# Designing an antibody Fv against a KTSC domain-containing protein

The starting design was an antibody Fv whose heavy and light chains lay across one face of a KTSC domain-containing protein from Burkholderiaceae. Every structure and every effect on binding described here came from computer prediction, not from measurement.

Target sequence: MQPYRNVAGNSGVTAFEILRDGIRVRFADGRTYLYTYRESGRTHVEQMKQRARAGRGLSSYISQTHVPYADKTDRRHD

Starting design: VH: EVKLVESGGGLVKPGGSLKLSCTASGISLDGYEMSWVRQIPEKRLEWVASINFLGSIYYPDSVKGRFTISRDNVRNILYLQMSSLRSEDTALYYCARVGMKNYWGQGTLVTVSS VL: DIVMTQAAFSNPVTLGTSASISCRSTKSVLNQFGFIMLYWYLQKPGQSPQLLIYQASNRASGVPDRFSSSGSGTDFTLRISRVEAEDVGVYYCAQLLEYPGTFGGGTKLEIK

Predicted starting complex, target first:
Amino acid sequence: MQPYRNVAGNSGVTAFEILRDGIRVRFADGRTYLYTYRESGRTHVEQMKQRARAGRGLSSYISQTHVPYADKTDRRHD
Amino acid sequence: EVKLVESGGGLVKPGGSLKLSCTASGISLDGYEMSWVRQIPEKRLEWVASINFLGSIYYPDSVKGRFTISRDNVRNILYLQMSSLRSEDTALYYCARVGMKNYWGQGTLVTVSS
Amino acid sequence: DIVMTQAAFSNPVTLGTSASISCRSTKSVLNQFGFIMLYWYLQKPGQSPQLLIYQASNRASGVPDRFSSSGSGTDFTLRISRVEAEDVGVYYCAQLLEYPGTFGGGTKLEIK
Repeated sequence: MQPYRNVAGNSGVTAFEILRDGIRVRFADGRTYLYTYRESGRTHVEQMKQRARAGRGLSSYISQTHVPYADKTDRRHD
Repeated sequence: EVKLVESGGGLVKPGGSLKLSCTASGISLDGYEMSWVRQIPEKRLEWVASINFLGSIYYPDSVKGRFTISRDNVRNILYLQMSSLRSEDTALYYCARVGMKNYWGQGTLVTVSS
Repeated sequence: DIVMTQAAFSNPVTLGTSASISCRSTKSVLNQFGFIMLYWYLQKPGQSPQLLIYQASNRASGVPDRFSSSGSGTDFTLRISRVEAEDVGVYYCAQLLEYPGTFGGGTKLEIK
């Protein structure tokens, strides 16, 4: 994963990973969510990739548009 | 695959308290936007509590200070703690997921009567 | 709060014809990301509400294409082409732009 820049300084997102048909997003509590074209929608995934690369607006996009995730991995994988 | 089942409804006197439960299967509750929605039979639907993707909590003025939404991640249960109940709180209470895929339980009836 | 307004009854329709259900909001429900946060639900007799349309124009999974929605600003219309007996119920519009989310009063679809 690469670090999320958090340009505004107020996001709980810490890292992300761009995938061919998805994006993986890690939050400050260590949980990681997978968003895919199939489960989350292509438009949402591409919008999230843009915001992830920009380092701003990713968590507000997810919360305000109600993007569902495909899978969740917890922090037990140290 | 996702199934939501509400419980804990019943008859309670005005001024009383009641705790509703919503047991989820097929998904984890944390990380989803979840809501409690009530309906007076054959009348208007009303959102009465929401917890968004980031864990922020919202209430309408009609229940603010009296109702509390919470989540037990271990048991995968969403709760609605209701206090200072009034006759106008009498309704069928649904647990619901907000989003592109939408899930509702069958509801649990709360009756507030003398 | 954003108030959502619907007529309580639709004009009665004959099976196989089309129906329209209107909804009006007291303010725009467009979010900062360009999504219109308007939702349509159907509650069939004895059932929980089910989602038909999310974000103004998107059909939820499993909803037939005879359901469509249009509108802008504060005025929205759900259209049902080729109405079937199973479409009987109460149709609710809702906004999820501002918390608390709010529902319209519901419109009962009537069949002649």

The prefixes H: and L: mark the antibody's heavy and light chains, and target residues carry no prefix. Numbering runs sequentially along each chain rather than following an antibody scheme.

In CDR-H1, H:Asp30 formed salt bridges with Arg31 and Lys72, H:Ser28 hydrogen-bonded to Lys72, and H:Tyr32 rested against Tyr69. H:Glu33 and H:Val98 met His66 in a target loop. In CDR-H2, H:Phe53 lay against Phe27, Ile62 and Ser63, and H:Leu54 against Ser59. In CDR-H3, H:Met100 contacted Ser40 and Pro68, while H:Lys101 paired with Glu39.

The light chain covered a helical patch, with L:Phe33 against Arg51, Ser60, Tyr61 and Gln64, and L:Phe35 against His44, Tyr61 and Thr65. L:Gln32 hydrogen-bonded to Gln64, and L:Gln55 to the Thr65 backbone.

Each mutant was compared with the baseline, the best design up to that point.

## H:Tyr32 to Lys, L:Asn31 to Leu and L:Tyr99 to Phe

Predicted affinity was lower with these replacements. H:Tyr32 had offered Tyr69 a flat aromatic surface, which lysine lacks. L:Asn31 had only grazed Gln64 and Thr65, and L:Tyr99 had grazed His66. The mutant could not be placed reliably on the target, so its new contacts were unknown.

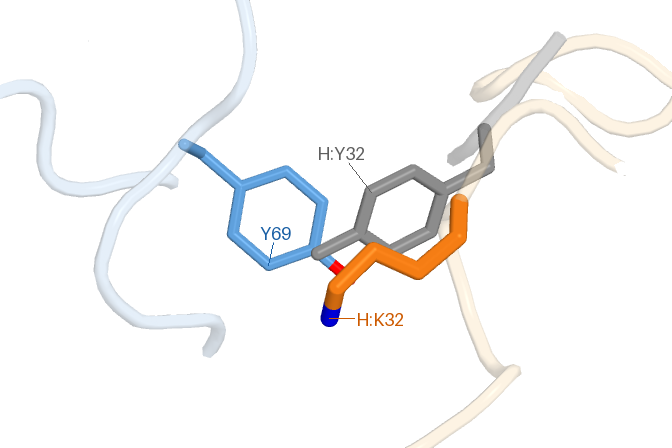
H:Tyr32 to Lys beside Tyr69, with the old side chain gray, the new one orange and the target blue. Throughout, dashed lines are the polar contacts of just the one model drawn; a bond that most other predictions lack is treated as absent in the text.

## L:Gln32 to His and L:Leu96 to Asn

This pair sent computed binding sharply down. L:Gln32 had hydrogen-bonded to Gln64, and L:Leu96, in CDR-L3, had lightly brushed His66. A rigid histidine ring may not reproduce the reach of glutamine's amide, but no dependable binding arrangement emerged to test that idea.

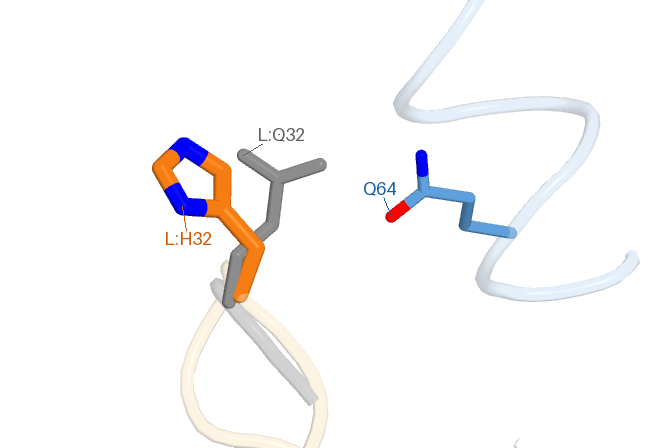
L:Gln32 to His beside Gln64.

## H:Gly31 to Trp, H:Tyr32 to Trp and L:Phe35 to Ser

The mutant was predicted to bind far more weakly. H:Gly31 had sat at the edge of Tyr33 and Tyr69, and adjacent tryptophans may have overcrowded this part of CDR-H1. Serine also removed the ring that had covered His44, Tyr61 and Thr65. The resulting complex was too uncertain to tell these explanations apart.

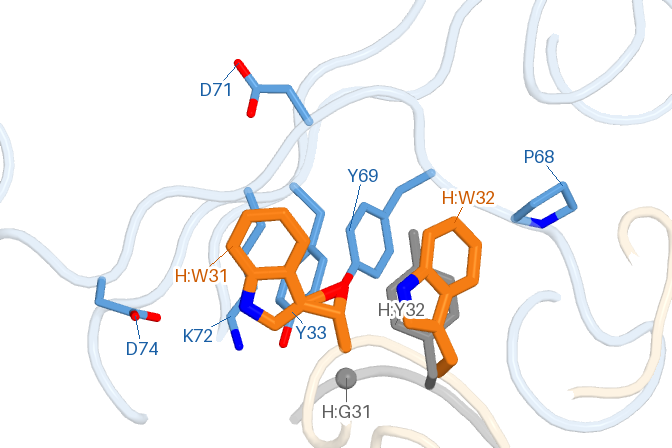
H:Gly31 to Trp and H:Tyr32 to Trp near Tyr33, Pro68, Tyr69 and Lys72.

## H:Phe53 to Asn, H:Ile57 to Thr and H:Gly99 to Ser

Predicted binding improved greatly, and this mutant became the baseline. H:Asn53 kept contact with Ser63 but gave up the phenylalanine's contacts with Phe27 and Ile62. H:Ser99, in CDR-H3, hydrogen-bonded to the His66 backbone, which glycine had scarcely reached, and H:Lys101 gained packing against Pro68. Neither residue at H:57 made lasting contact. The new hydrogen bond and a smaller, polar neighbor for Ser63 were both plausible contributors.

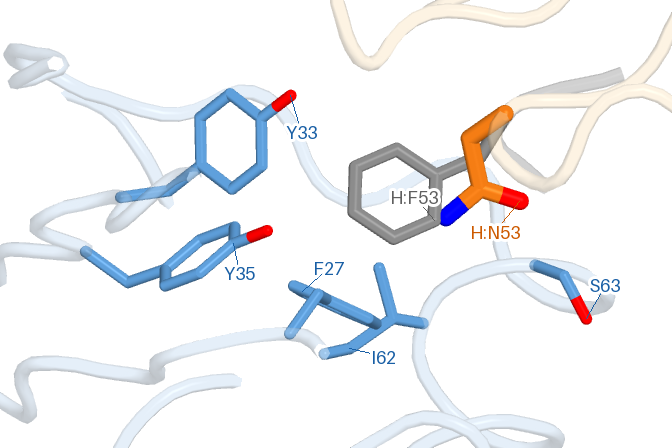
H:Phe53 to Asn near Phe27, Ile62 and Ser63.

## H:Asp30 to Met, H:Gly31 to Ile and L:Phe33 to Gln

Predicted affinity decreased steeply, and the mutant found no reliable position on the target. In the baseline, H:Asp30 paired with Arg31 and Lys72 and hydrogen-bonded to Tyr33, a role that uncharged methionine could not be expected to fill. Isoleucine added bulk next door, while glutamine removed the aromatic ring lying between Arg51, Ser60, Tyr61 and Gln64.

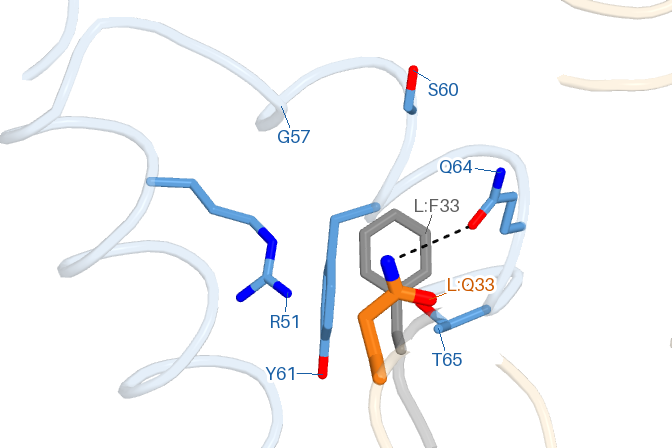
L:Phe33 to Gln among Arg51, Ser60, Tyr61 and Gln64.

## H:Ser28 to Asn, H:Glu33 to Leu and H:Met34 to Thr

With these CDR-H1 replacements, computed binding went up, and all were carried forward. H:Asn28 kept a hydrogen bond to Tyr69 but lost the one to Lys72. H:Leu33 still packed against His66 without glutamate's hydrogen bond, and L:Tyr99 now both bonded to and packed against that histidine. Position H:34 stayed out of contact.

The gain came despite losing the H:Ser99 hydrogen bond and the H:Lys101 contacts with Glu39 and Pro68. Perhaps His66 was better served by a nonpolar neighbor and a tyrosine hydroxyl than by a partly buried acid.

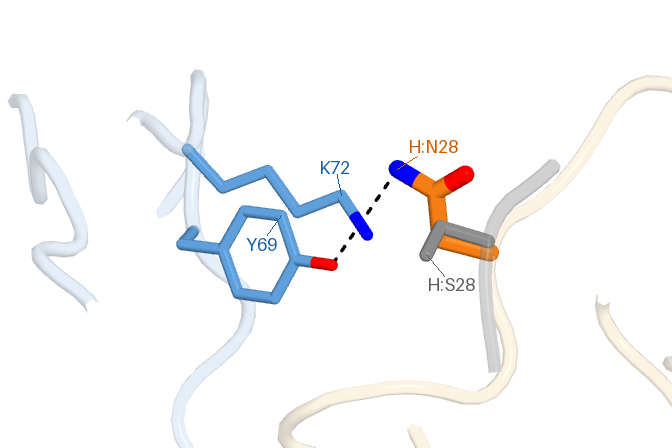
H:Ser28 to Asn beside Tyr69 and Lys72.

## H:Gly31 to Arg and L:Tyr39 to Asp

Predicted affinity was much lower. H:Arg31 reached Tyr69 and hydrogen-bonded to the Ala70 backbone, but the antibody shifted on the target. H:Asp30 lost its bonds to target Arg31 and Tyr33, and H:Tyr32 lost its bond to the Tyr69 backbone. L:Asp39 lacked even the tyrosine's faint contact with His66. The arginine's new contacts apparently could not repay the disturbance to the existing network.

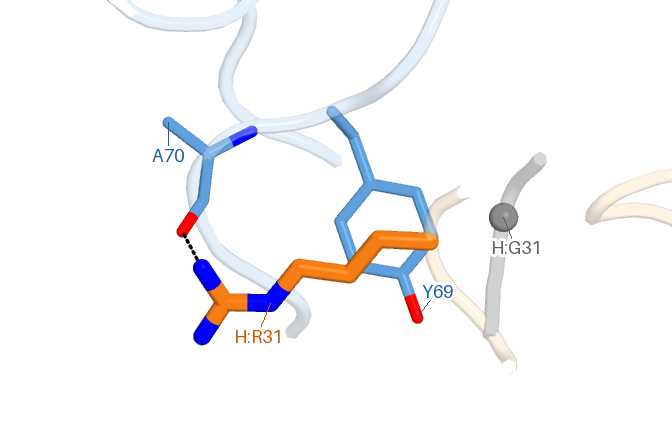
H:Gly31 to Arg near Tyr69 and Ala70, with the old binder overlaid on the new pose.

## H:Leu54 to Val, L:Phe35 to Ile and L:Tyr99 to Phe

Here predicted binding was reduced. H:Val54 preserved leucine's contact with Phe27, but L:Ile35 kept only Thr65, losing His44 and Tyr61. L:Phe99 still lay against His66 but had no hydroxyl to bond with it. Either light-chain loss may have outweighed the packing that H:Met100 regained at Ser40.

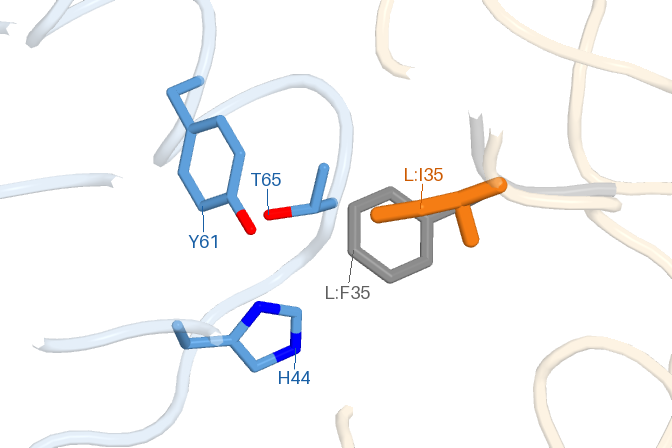
L:Phe35 to Ile near His44, Tyr61 and Thr65.

## H:Asn52 to Met and L:Leu97 to Val

This mutant was predicted to bind more tightly and took over as the baseline. H:Met52, in CDR-H2, packed against Ser63, which the shorter asparagine had hardly reached. Position L:97 had no lasting contact before or after.

Around His66, H:Ser99 recovered its backbone hydrogen bond and L:Met37 gained packing, while H:Val98 and L:Tyr99 lost theirs. H:Met100 also met Ser40. Flexible methionine may have filled a gap, although an indirect effect of the valine could not be excluded.

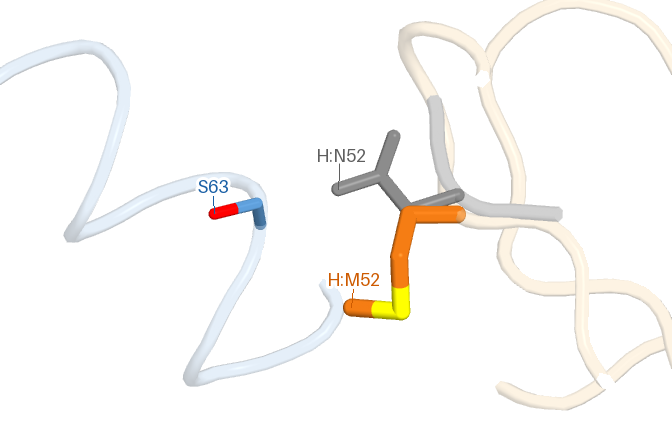
H:Asn52 to Met beside Ser63.

## H:Asp30 to Trp, L:Phe35 to Leu and L:Met37 to Tyr

Computed binding went down a long way. H:Trp30 lay against Tyr69 and Asp71, abandoning the salt bridges to Arg31 and Lys72. L:Leu35 only skimmed the phenylalanine's patch, and L:Tyr37 lost methionine's contact with His66. The antibody moved, picking up contacts such as a bond from H:Tyr32 to Glu39, but H:Tyr32 left Tyr69 and H:Leu33 left His66. Disrupting several anchors together probably accounted for the loss.

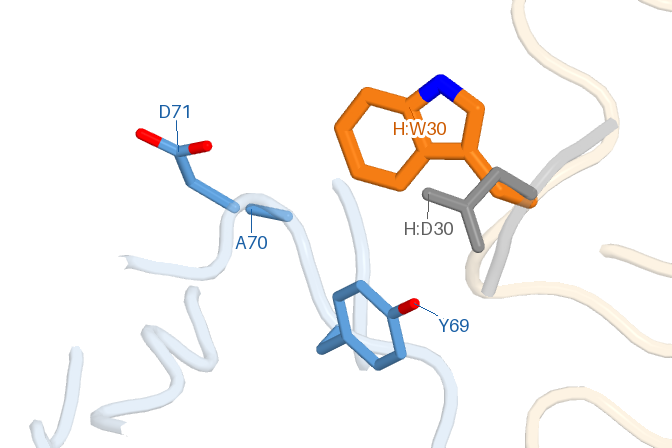
H:Asp30 to Trp near Tyr69, Ala70 and Asp71, with the old binder overlaid on the new pose.

## H:Leu33 to Ser and L:Phe35 to Arg

A large decrease in predicted affinity followed. H:Ser33 made only marginal contact with His66, and L:Arg35 retained His44 and Thr65 but not Tyr61. L:Phe33 lost Thr65 and L:Met37 lost His66, although H:Val98 and L:Tyr99 packed against the histidine again. Both replacements put polar groups where nonpolar cover seemed to suit the target.

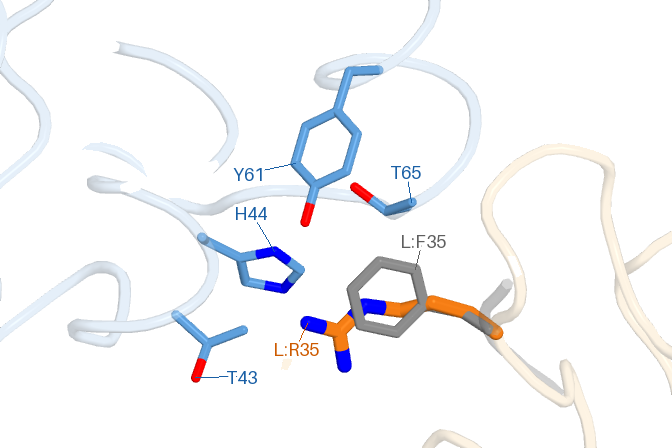
L:Phe35 to Arg near His44, Tyr61 and Thr65.

## H:Tyr32 to Phe, H:Leu33 to Tyr and H:Asn53 to Phe

Predicted binding was strongly reduced. H:Phe32 still packed against Pro68 and Tyr69 but, lacking a hydroxyl, lost the bond to the Tyr69 backbone. H:Tyr33 stayed against His66, while L:Met37 lost its packing there and L:Tyr39 its hydrogen bond, suggesting crowding. H:Phe53 restored the original contacts with Phe27 and Ile62, yet this extra packing did not rescue the mutant.

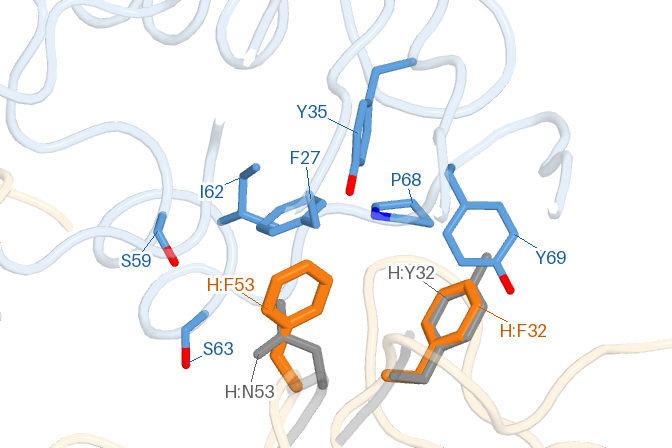
H:Asn53 to Phe and H:Tyr32 to Phe with Phe27, Ile62, Ser63, Pro68 and Tyr69.

## H:Leu33 to Phe, L:Phe35 to Leu and L:Tyr39 to Arg

The combination was predicted to bind more weakly. H:Phe33 maintained contact with His66, but L:Arg39 lost the tyrosine's hydrogen bond to it, and the H:Ser99 bond and L:Met37 packing also disappeared. L:Leu35 held only Thr65, again suggesting that an aliphatic side chain could not span the patch from His44 to Tyr61.

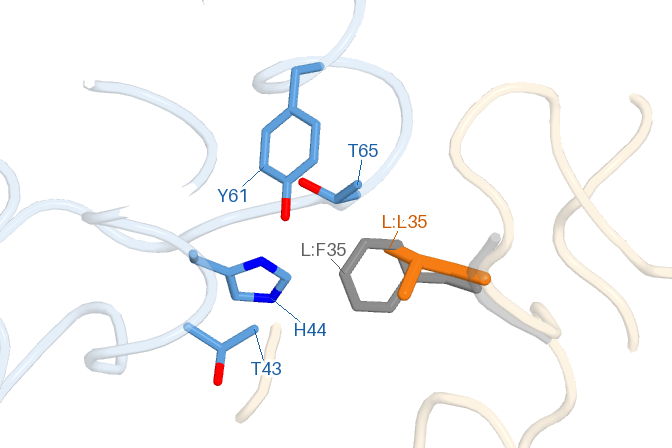
L:Phe35 to Leu near His44, Tyr61 and Thr65.

## L:Phe33 to Gln and L:Leu96 to Ser

Predicted affinity fell far below the baseline. L:Gln33 hydrogen-bonded to Arg51 and Gln64 and still packed against Tyr61, Gln64 and Thr65, but no longer against Arg51 or Ser60. L:Ser96 lost leucine's packing against His66, as did the unchanged L:Met37. Exposed hydrogen bonds compete with water, which may explain why they did not make up for the lost nonpolar surface.

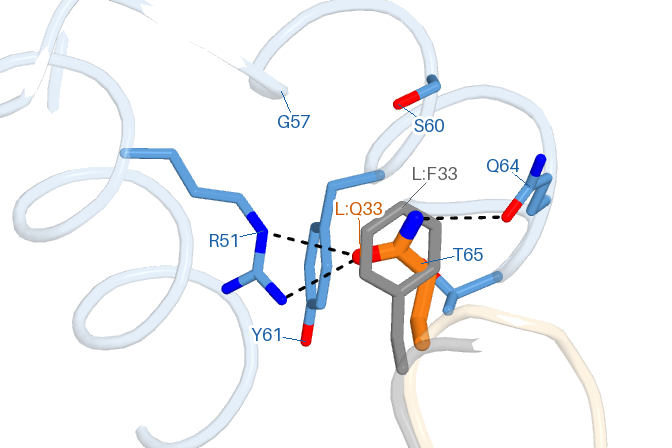
L:Phe33 to Gln with Arg51, Ser60, Tyr61, Gln64 and Thr65.

## H:Asp30 to Glu and L:Tyr39 to Ser

Predicted binding was essentially unchanged, and the baseline was kept. H:Glu30 preserved the salt bridges to Arg31 and Lys72 and the bonds to Tyr33 and Tyr69, and both it and H:Asn28 gained packing against Lys72. L:Ser39 lost the hydrogen bond to His66, and L:Met37 lost its packing. Either both replacements were tolerated or their effects cancelled.

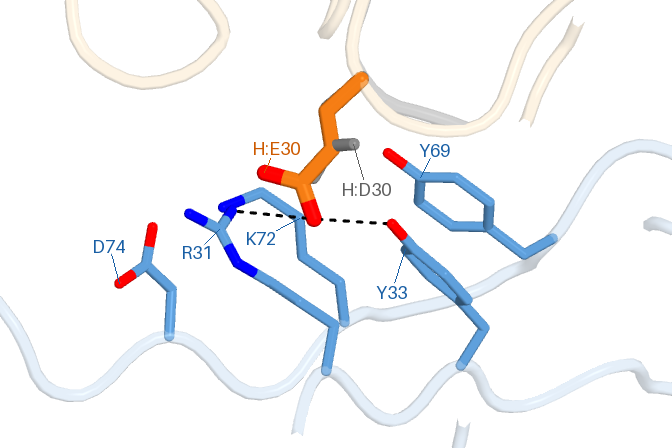
H:Asp30 to Glu with Arg31, Tyr33, Tyr69 and Lys72.

## H:Asn28 to Leu, H:Ser99 to Met and L:Gln55 to Tyr

Computed binding went down. H:Leu28 remained as peripheral to Tyr69 and Lys72 as the asparagine had become. H:Met99 traded the His66 backbone hydrogen bond for packing. L:Tyr55, in CDR-L2, kept the Thr65 backbone bond and added packing and a bond to His44, but H:Met100 lost Ser40 and L:Met37 lost His66. The larger side chains may have unsettled their neighbors.

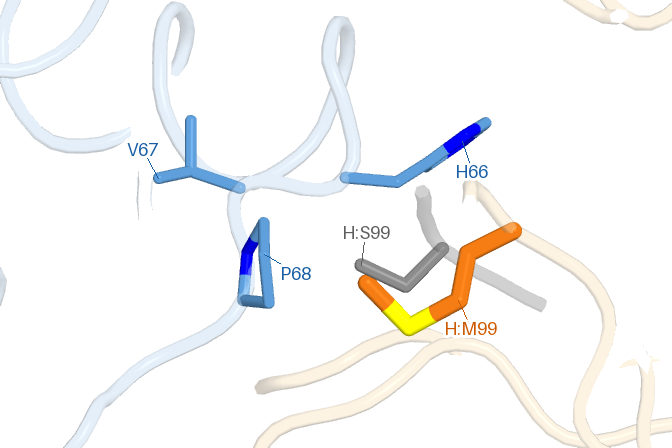
H:Ser99 to Met beside His66, Val67 and Pro68.

## What this target wants from a binder

The best design was the baseline established by H:Asn52 to Met and L:Leu97 to Val. It also carried H:Asn28, H:Leu33, H:Thr34, H:Asn53, H:Thr57 and H:Ser99. Its interface was modelled with confidence, and its predicted affinity was much higher than at the start.

Final design: VH: EVKLVESGGGLVKPGGSLKLSCTASGINLDGYLTSWVRQIPEKRLEWVASIMNLGSTYYPDSVKGRFTISRDNVRNILYLQMSSLRSEDTALYYCARVSMKNYWGQGTLVTVSS VL: DIVMTQAAFSNPVTLGTSASISCRSTKSVLNQFGFIMLYWYLQKPGQSPQLLIYQASNRASGVPDRFSSSGSGTDFTLRISRVEAEDVGVYYCAQLVEYPGTFGGGTKLEIK

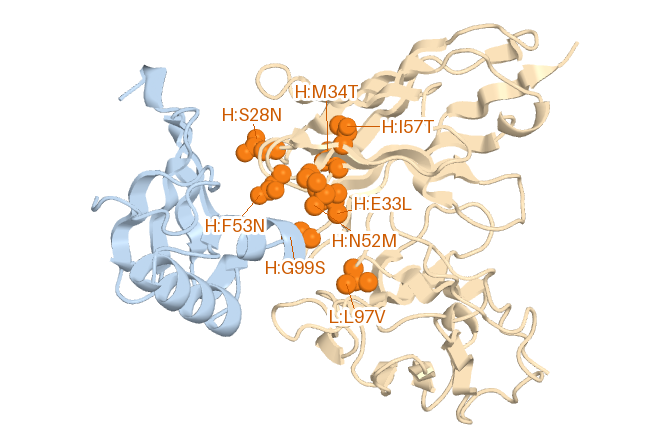
The whole final complex, with the target pale blue, the binder pale orange and side chains that differ from the start as orange spheres.

Because replacements always came in groups, the preferences at single positions remained inferences. The predictions favored an acid at H:30, aspartate or glutamate, facing Arg31 and Lys72. Beside it they favored glycine at H:31 and tyrosine at H:32, which supplied both packing and a bond to the Tyr69 backbone.

On the helical patch they favored phenylalanines at L:33 and L:35, flanked by glutamines at L:32 and L:55 bonding to Gln64 and the Thr65 backbone. At Ser63 they favored H:Met52 and a small polar H:Asn53, with H:Leu54 against Phe27 and H:Met100 against Ser40 and Pro68.

His66 was the hub. The predictions favored surrounding it with medium-sized nonpolar side chains at H:33, L:37 and L:96, and with hydroxyls from H:Ser99 and L:Tyr99. The bond from L:Tyr39 appeared more dispensable.

Predicted binding suffered in mutants that removed the H:30 charge, enlarged H:31, put serine or an aromatic ring at H:33, or replaced either CDR-L1 phenylalanine. New contacts were generally a poor trade when they came at the expense of these anchors.